The target was a GST N-terminal domain-containing protein from Cyanophyceae.

Target sequence: MIANLSPFCMKVETFMQMASIPYEIHETLSARQAPQKKLPYILHQDKAVPDSQQIIEYLTSTFSVRLDAHLGEEQLAIGHAIRVMLEERLRWCIVYSRWLDPVCWSAFETIVISSLSQPYRAIFPVLARQRKQKIRQTLYANGIGRFTPTEIYQFGQKDITALASILNGSTYLFGDQPSSFDATVYAFLANLIDVPIPCPLNDMARQNKRLREYCQRMRHLYSI

Starting nanobody, numbered sequentially along the chain: EVQLVESGGGVVQPGGSLRLSCAASGSLSDALFPAWYRQAPGKQRELVALIRRDGKANSADSVKGRFTISRVNAKDTVYLQMNSLRPEDTALYYCYMLYLKRKRYPSYWGQGTLVTVSS

Modelled complex:
Amino acid sequence: MIANLSPFCMKVETFMQMASIPYEIHETLSARQAPQKKLPYILHQDKAVPDSQQIIEYLTSTFSVRLDAHLGEEQLAIGHAIRVMLEERLRWCIVYSRWLDPVCWSAFETIVISSLSQPYRAIFPVLARQRKQKIRQTLYANGIGRFTPTEIYQFGQKDITALASILNGSTYLFGDQPSSFDATVYAFLANLIDVPIPCPLNDMARQNKRLREYCQRMRHLYSI
Amino acid sequence: EVQLVESGGGVVQPGGSLRLSCAASGSLSDALFPAWYRQAPGKQRELVALIRRDGKANSADSVKGRFTISRVNAKDTVYLQMNSLRPEDTALYYCYMLYLKRKRYPSYWGQGTLVTVSS
């Protein structure tokens, strides 16, 4: 449950489904044992591979994945630019909305607590308070946390608008054939559309028919 | 499947009050958070207030102190008490409810009730 609320964990799962790579999920509330102290990571034949993009590159090489074989140099460059926009800008707008916006946090907290067993449910408020403080520091150091809530949401809305314009009704990011970049695109869009918090970013994405239809196609085709 | 029916909308002068009601066909005690949204002409739908299963409520800054969300589980009904109404509160008001079912979060919307605040 909690891992599916991470765009980066969902990105890796989506990629593995698209590439028909079998896997098992181990969910955790803590990244302390993970390489680089971050989630997701994978274990493959006793090798720990951190970072969602490094995981995808490792799997592509290891399993000879050809999801991007039809893409030219320009499409690969555009895909990289879109991925970075989502992973390094929209990501932080989502993090702000889930943890620091009081109204959105109230809804997000309810969802998280509903998925926890009783021992973890009792300690969650303490852990959440500590996590919020760390997130506030991270957003400030990143720079986005130095803007007002209105400005943060305007940045995220621009990113969603840009993505929607690029998709422009296409079946997948680059046409009728999916690519590895659709794993990132779907992971971020699903984390807006399918996470039922009352955030302006989530509400914007949910009100966009093309984005909803894209997510439905990805969900149906890859059972995600 | 849950159906939501809003009522209580109407025309009111600035400074007036209205109480919106949302009757749910399913058990309200199972809803994670009932909420009220509104959509003014030409604008996106926006959250007005929500109330969690544990009774904690939150309101948007634009209505804080004027609107109060409440729930009566025995009646499967959620209310929005709207006081000190302003022309900018004119909108179609929607009831929204989120449930938890087998690790899924089904949500339901009402058809809306119109509130018009005009001098």

All structures and outcomes here were computational predictions, not laboratory measurements.

## Trial 1: L50A

The variant with L50→A in the binder's CDR2 was predicted to associate with the target far less readily than the starting design, which remained the running best. L50 had only grazed the target's V103, S106, A107 and P198, yet with alanine no reliable binding pose emerged. Leucine may have filled space beside this mostly nonpolar patch or supported neighboring binder side chains, jobs for which a methyl group would be too small.

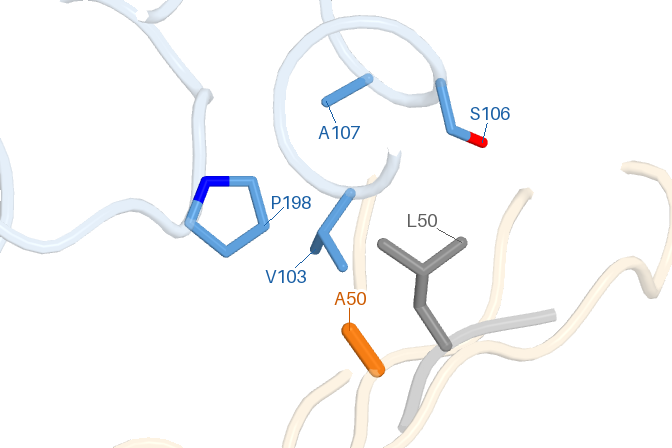
Close-up of L50→A with target V103, S106, A107 and P198, showing the old side chain in gray, the new one in orange and target residues in blue. The close-ups each come from a single predicted structure, whose polar contacts are dashed; only those that persist from model to model count as bonds in the text.

## Trial 2: L32Q, L50R, L100K

Carrying L32→Q in CDR1, L50→R in CDR2 and L100→K in CDR3, the modelled complex appeared far less stable than the running best. Binder L32 had packed against target T110, L50 had lain at the edge of the patch around target V103, and L100 had brushed target S114. The variant had no dependable placement. Trading leucines for polar or charged residues probably removed useful nonpolar surface, but the blame could not be divided among them.

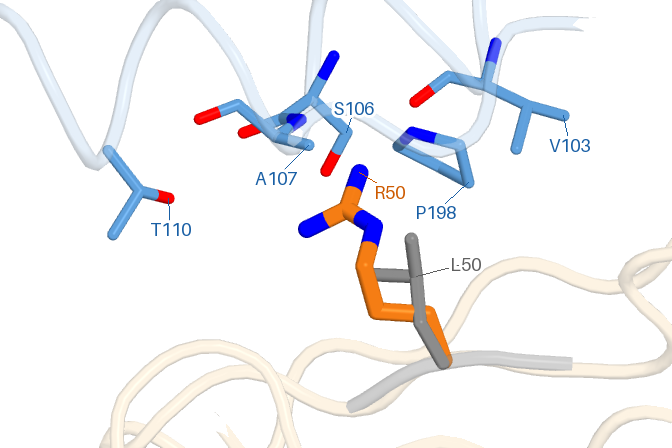
L50→R, with the variant laid onto the earlier design's pose, beside target V103, S106, A107, T110 and P198.

## Trial 3: K103Y

Once the binder acquired K103→Y in CDR3, the complex was expected to be much less stable. The lysine had made only glancing contact with target M1, and the tyrosine variant could not be positioned with confidence. So faint a contact did not explain so large a loss.

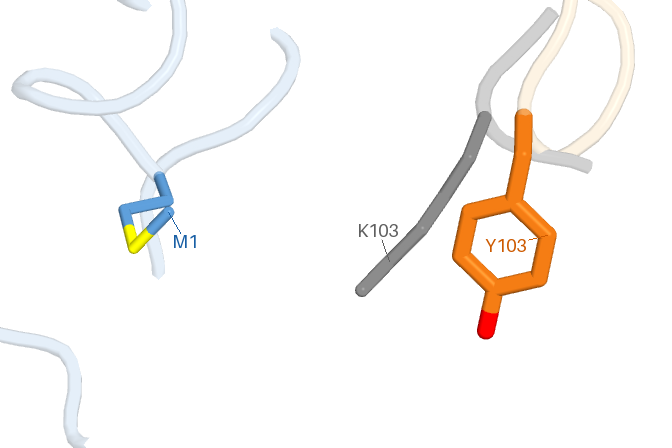
Close-up of K103→Y near target M1.

## Trial 4: F33G

The F33→G variant, altered in CDR1, was predicted to engage the target far less readily than the running best. Binder F33 had rested against target A107, and without its ring no convincing pose was found. Glycine has no side chain and makes the backbone more flexible, so it probably both uncovered a nonpolar spot and loosened the loop.

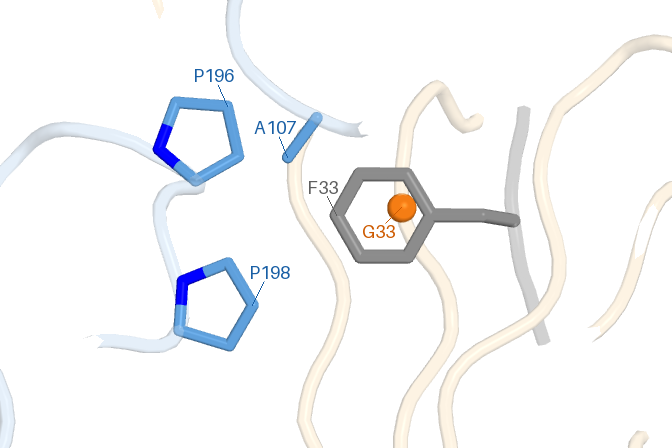
Close-up of F33→G with target A107, P196 and P198.

## Trial 5: L98D

With L98→D in CDR3, the computed complex looked far less stable than the running best. Binder L98 had packed against target I111 and P196, whereas the aspartate variant settled into no clear binding mode. Those hydrocarbon side chains could offer a carboxylate nothing in return for the water it would shed, a likely reason for the loss.

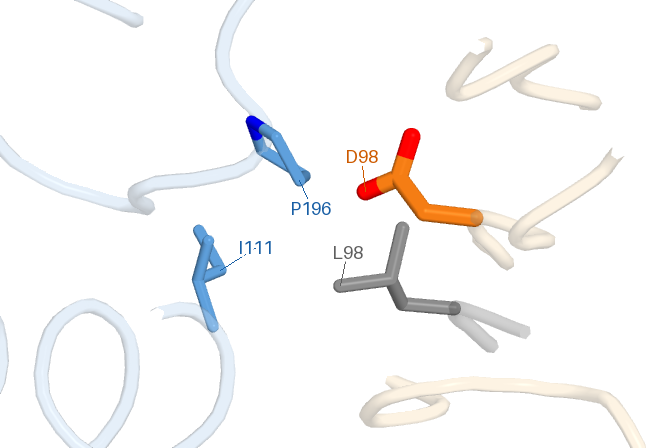
Close-up of L98→D with target I111 and P196.

## Trial 6: Y105H

After Y105→H in CDR3, the complex was predicted to be less stable. Binder Y105 had packed against target M1 and I111 and hydrogen-bonded to S114. Histidine kept M1 and picked up P196, but lost I111 and S114, perhaps because its smaller ring lacked the reach of tyrosine and its hydroxyl.

Elsewhere, binder F33 gained packing on target P198, and framework Y37 packed against and hydrogen-bonded to target D203. These additions evidently did not make up the difference.

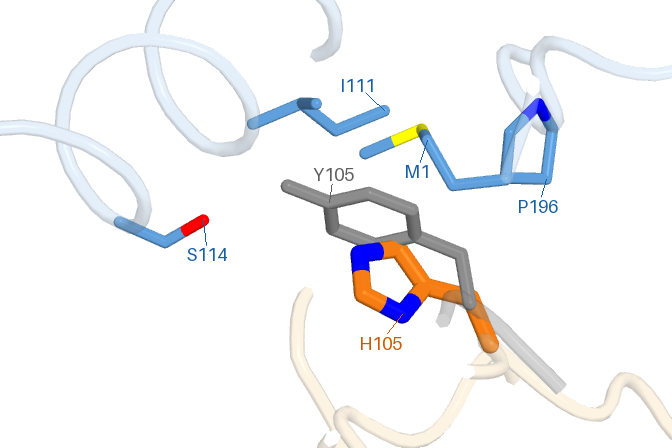
Close-up of Y105→H with target M1, I111, S114 and P196.

## Trial 7: R52K, Y96R, Y105K

A variant combining R52→K in CDR2 with Y96→R and Y105→K in CDR3 was predicted to associate far less readily than the running best, still the starting design. Binder R52 had packed on target S106, formed a salt bridge with E109 and hydrogen-bonded to T110. Y96 had skimmed target P196, while Y105 had held its contacts with M1, I111 and S114. No trustworthy pose remained. Both the altered CDR2 side chain and the exchange of aromatic rings for charges near nonpolar surface could have contributed.

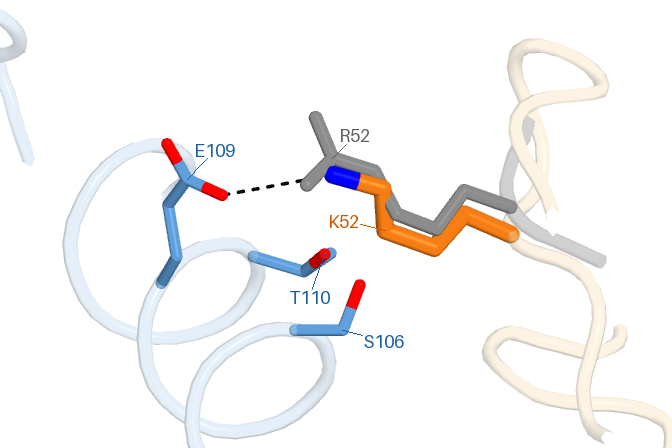
Close-up of R52→K with target S106, E109 and T110.

## Trial 8: L98V

Carrying L98→V in CDR3, the modelled complex appeared more stable, and this variant became the running best. Valine kept the leucine's packing on target P196 but gave up I111. Binder F33 gained contact with target P198, and Y37 gained packing and a hydrogen bond with target D203.

A shorter side chain that stayed nonpolar, unlike aspartate, may have let the binder seat more comfortably. The same F33 and Y37 contacts had accompanied the unfavorable Y105→H, however, so they did not guarantee improvement.

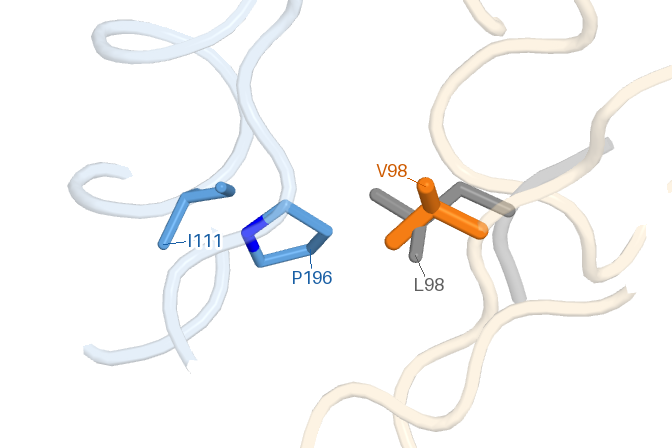
Close-up of L98→V with target I111 and P196.

## Trial 9: N58R

With N58→R added in CDR2, the complex was expected to be about as stable as before, and the substitution was not kept. Binder N58 had packed on target V103 and hydrogen-bonded to S106. Arginine preserved the packing, plausibly through its hydrocarbon stem, but lost the hydrogen bond, which therefore seemed dispensable.

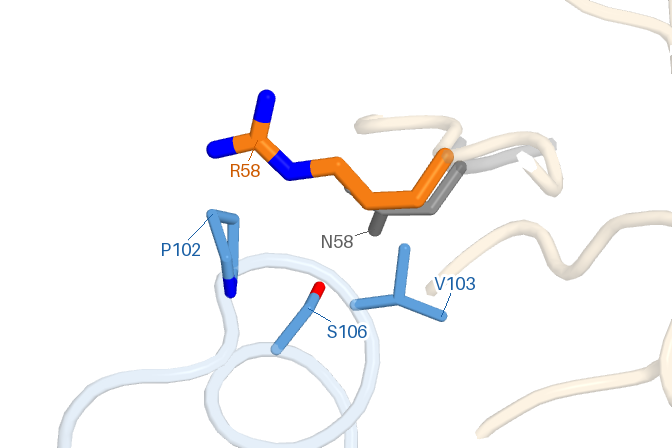
Close-up of N58→R with target P102, V103 and S106.

## Trial 10: R52Q, V98L, S107H

The variant bearing R52→Q in CDR2 with V98→L and S107→H in CDR3 was predicted to bind far less readily than the running best. Binder R52 had packed on target S106 and hydrogen-bonded to its backbone, besides engaging E109 and T110. V98 had packed on target P196, which binder S107 had only lightly touched. The variant's placement was unresolved.

Neutral glutamine could not form the salt bridge to E109, making it a plausible culprit. But the return to leucine also undid an earlier gain, and the histidine's effect was unknown.

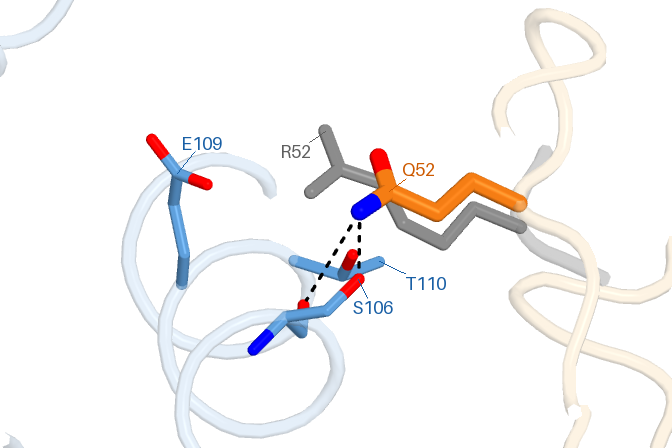
Close-up of R52→Q with target S106, E109 and T110.

## Trial 11: F33I

Bearing F33→I in CDR1, the computed complex looked more stable and became the running best, with V98 retained. Binder F33 had by now been packing against target A107, I111 and P198. Isoleucine kept all of these and added T110, against which binder R52 also began to pack. Taken with the glycine result, this suggested that the site needed nonpolar bulk, and that a branched aliphatic side chain fitted it better than a flat ring.

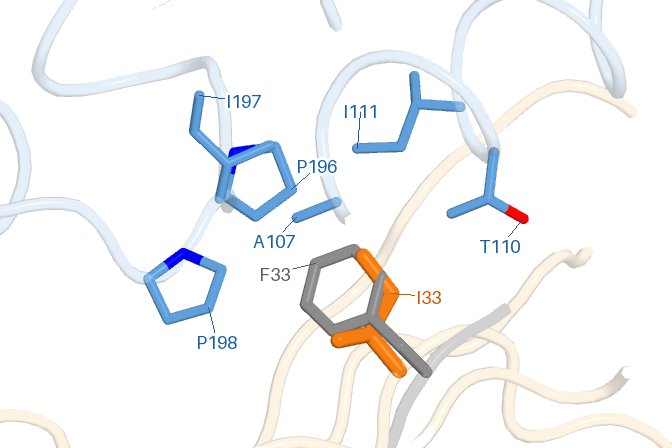
Close-up of F33→I with target A107, T110, I111, P196, I197 and P198.

## Trial 12: R52K

With R52→K as the only change, in CDR2, the complex was predicted to be far less stable than the running best. Lysine preserved the packing on target S106 and the salt bridge with E109, but lost the hydrogen bond to the S106 backbone and the packing on T110. Positive charge alone was thus not enough. Arginine's broad guanidinium group can serve several partners at once, which probably mattered here and may have contributed to the losses in trials 7 and 10.

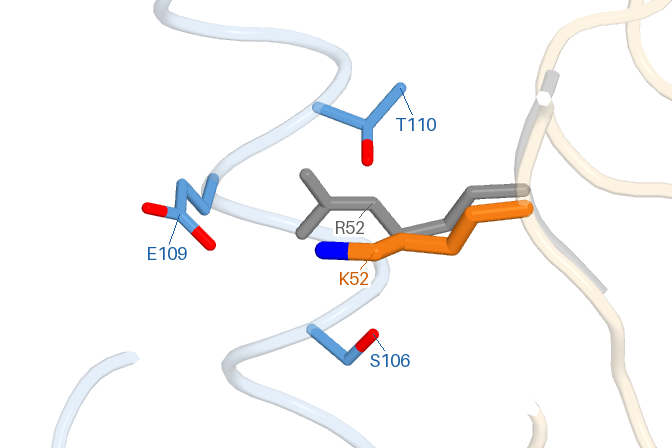
Close-up of R52→K with target S106, E109 and T110.

## Trial 13: N58R

The CDR2 substitution N58→R, now made alongside I33 and V98, gave a variant predicted to associate about as readily as the running best, which stayed unchanged. As before, arginine maintained the packing on target V103 and dropped the hydrogen bond to S106. The position again seemed to tolerate either side chain.

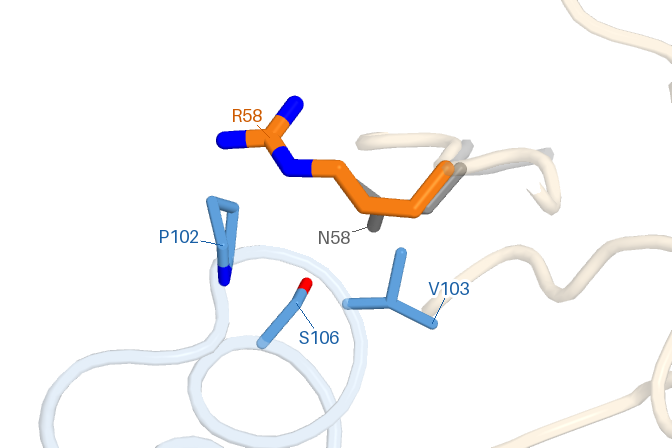
Close-up of N58→R with target P102, V103 and S106.

## Trial 14: P34V, N58R, S107E

Carrying P34→V in CDR1, N58→R in CDR2 and S107→E in CDR3, the modelled complex appeared more stable, and all three substitutions were kept. Binder position 34 made no persistent target contact with either residue. R58 again held target V103 without the S106 hydrogen bond. Where binder S107 had merely brushed target P196, glutamate packed against it and formed a salt bridge with target R206. Meanwhile, binder L50 lost its packing on target P198, and Y96 lost a hydrogen bond to the P196 backbone.

Since N58→R alone had made little difference, the new salt bridge was an appealing explanation. It was never tested separately, though, and V34 could have helped by reshaping CDR1.

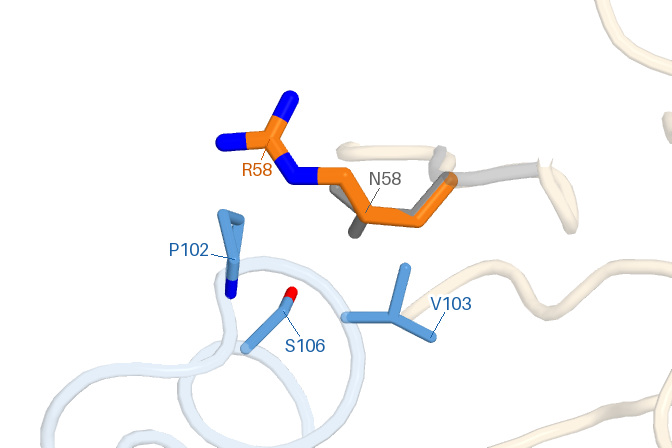
Close-up of N58→R with target P102, V103 and S106.

## What the predictions favored

The best design overall came from trial 14 and carried F33→I, P34→V, N58→R, L98→V and S107→E. It was predicted to bind far better than the start, with a confidently modelled interface.

Final sequence: EVQLVESGGGVVQPGGSLRLSCAASGSLSDALIVAWYRQAPGKQRELVALIRRDGKARSADSVKGRFTISRVNAKDTVYLQMNSLRPEDTALYYCYMVYLKRKRYPEYWGQGTLVTVSS

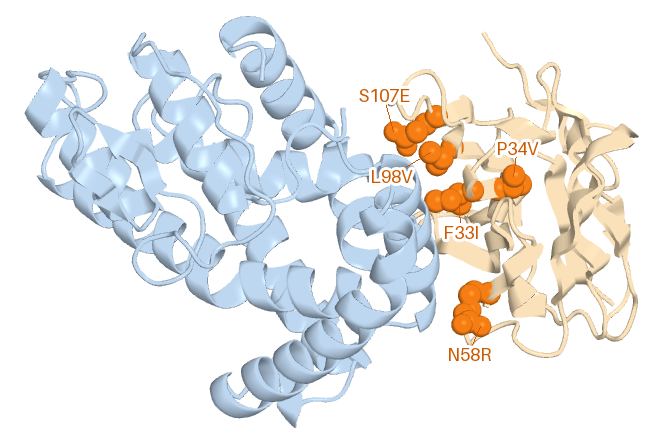
The whole final complex, with the target in pale blue, the binder in pale orange and side chains that differ from the start as orange spheres.

The predictions favored well-fitted nonpolar side chains over the target's helical stretch from V103 to I111 and its loop at P196 and P198. Binder isoleucine 33 covered A107, T110 and I111, valine 98 met P196, and leucines 32, 47 and 50 added packing. At both 33 and 98, a branched side chain smaller than the original was preferred.

Specific polar partners complemented this packing. Binder position 52 favored arginine for target S106, E109 and T110, and position 105 favored tyrosine for I111 and S114. Framework Y37 and R45 hydrogen-bonded to target D203 and Q207, while Y96 and E107 engaged target R206, although none of these pairings was tested alone. Position 58 accepted asparagine or arginine.

The predictions argued against stripping the side chain at binder position 33 or 50, placing an acidic residue at 98, and substituting lysine at 52, histidine at 105 or tyrosine at 103. Even residues with only faint target contacts could not be assumed free to change.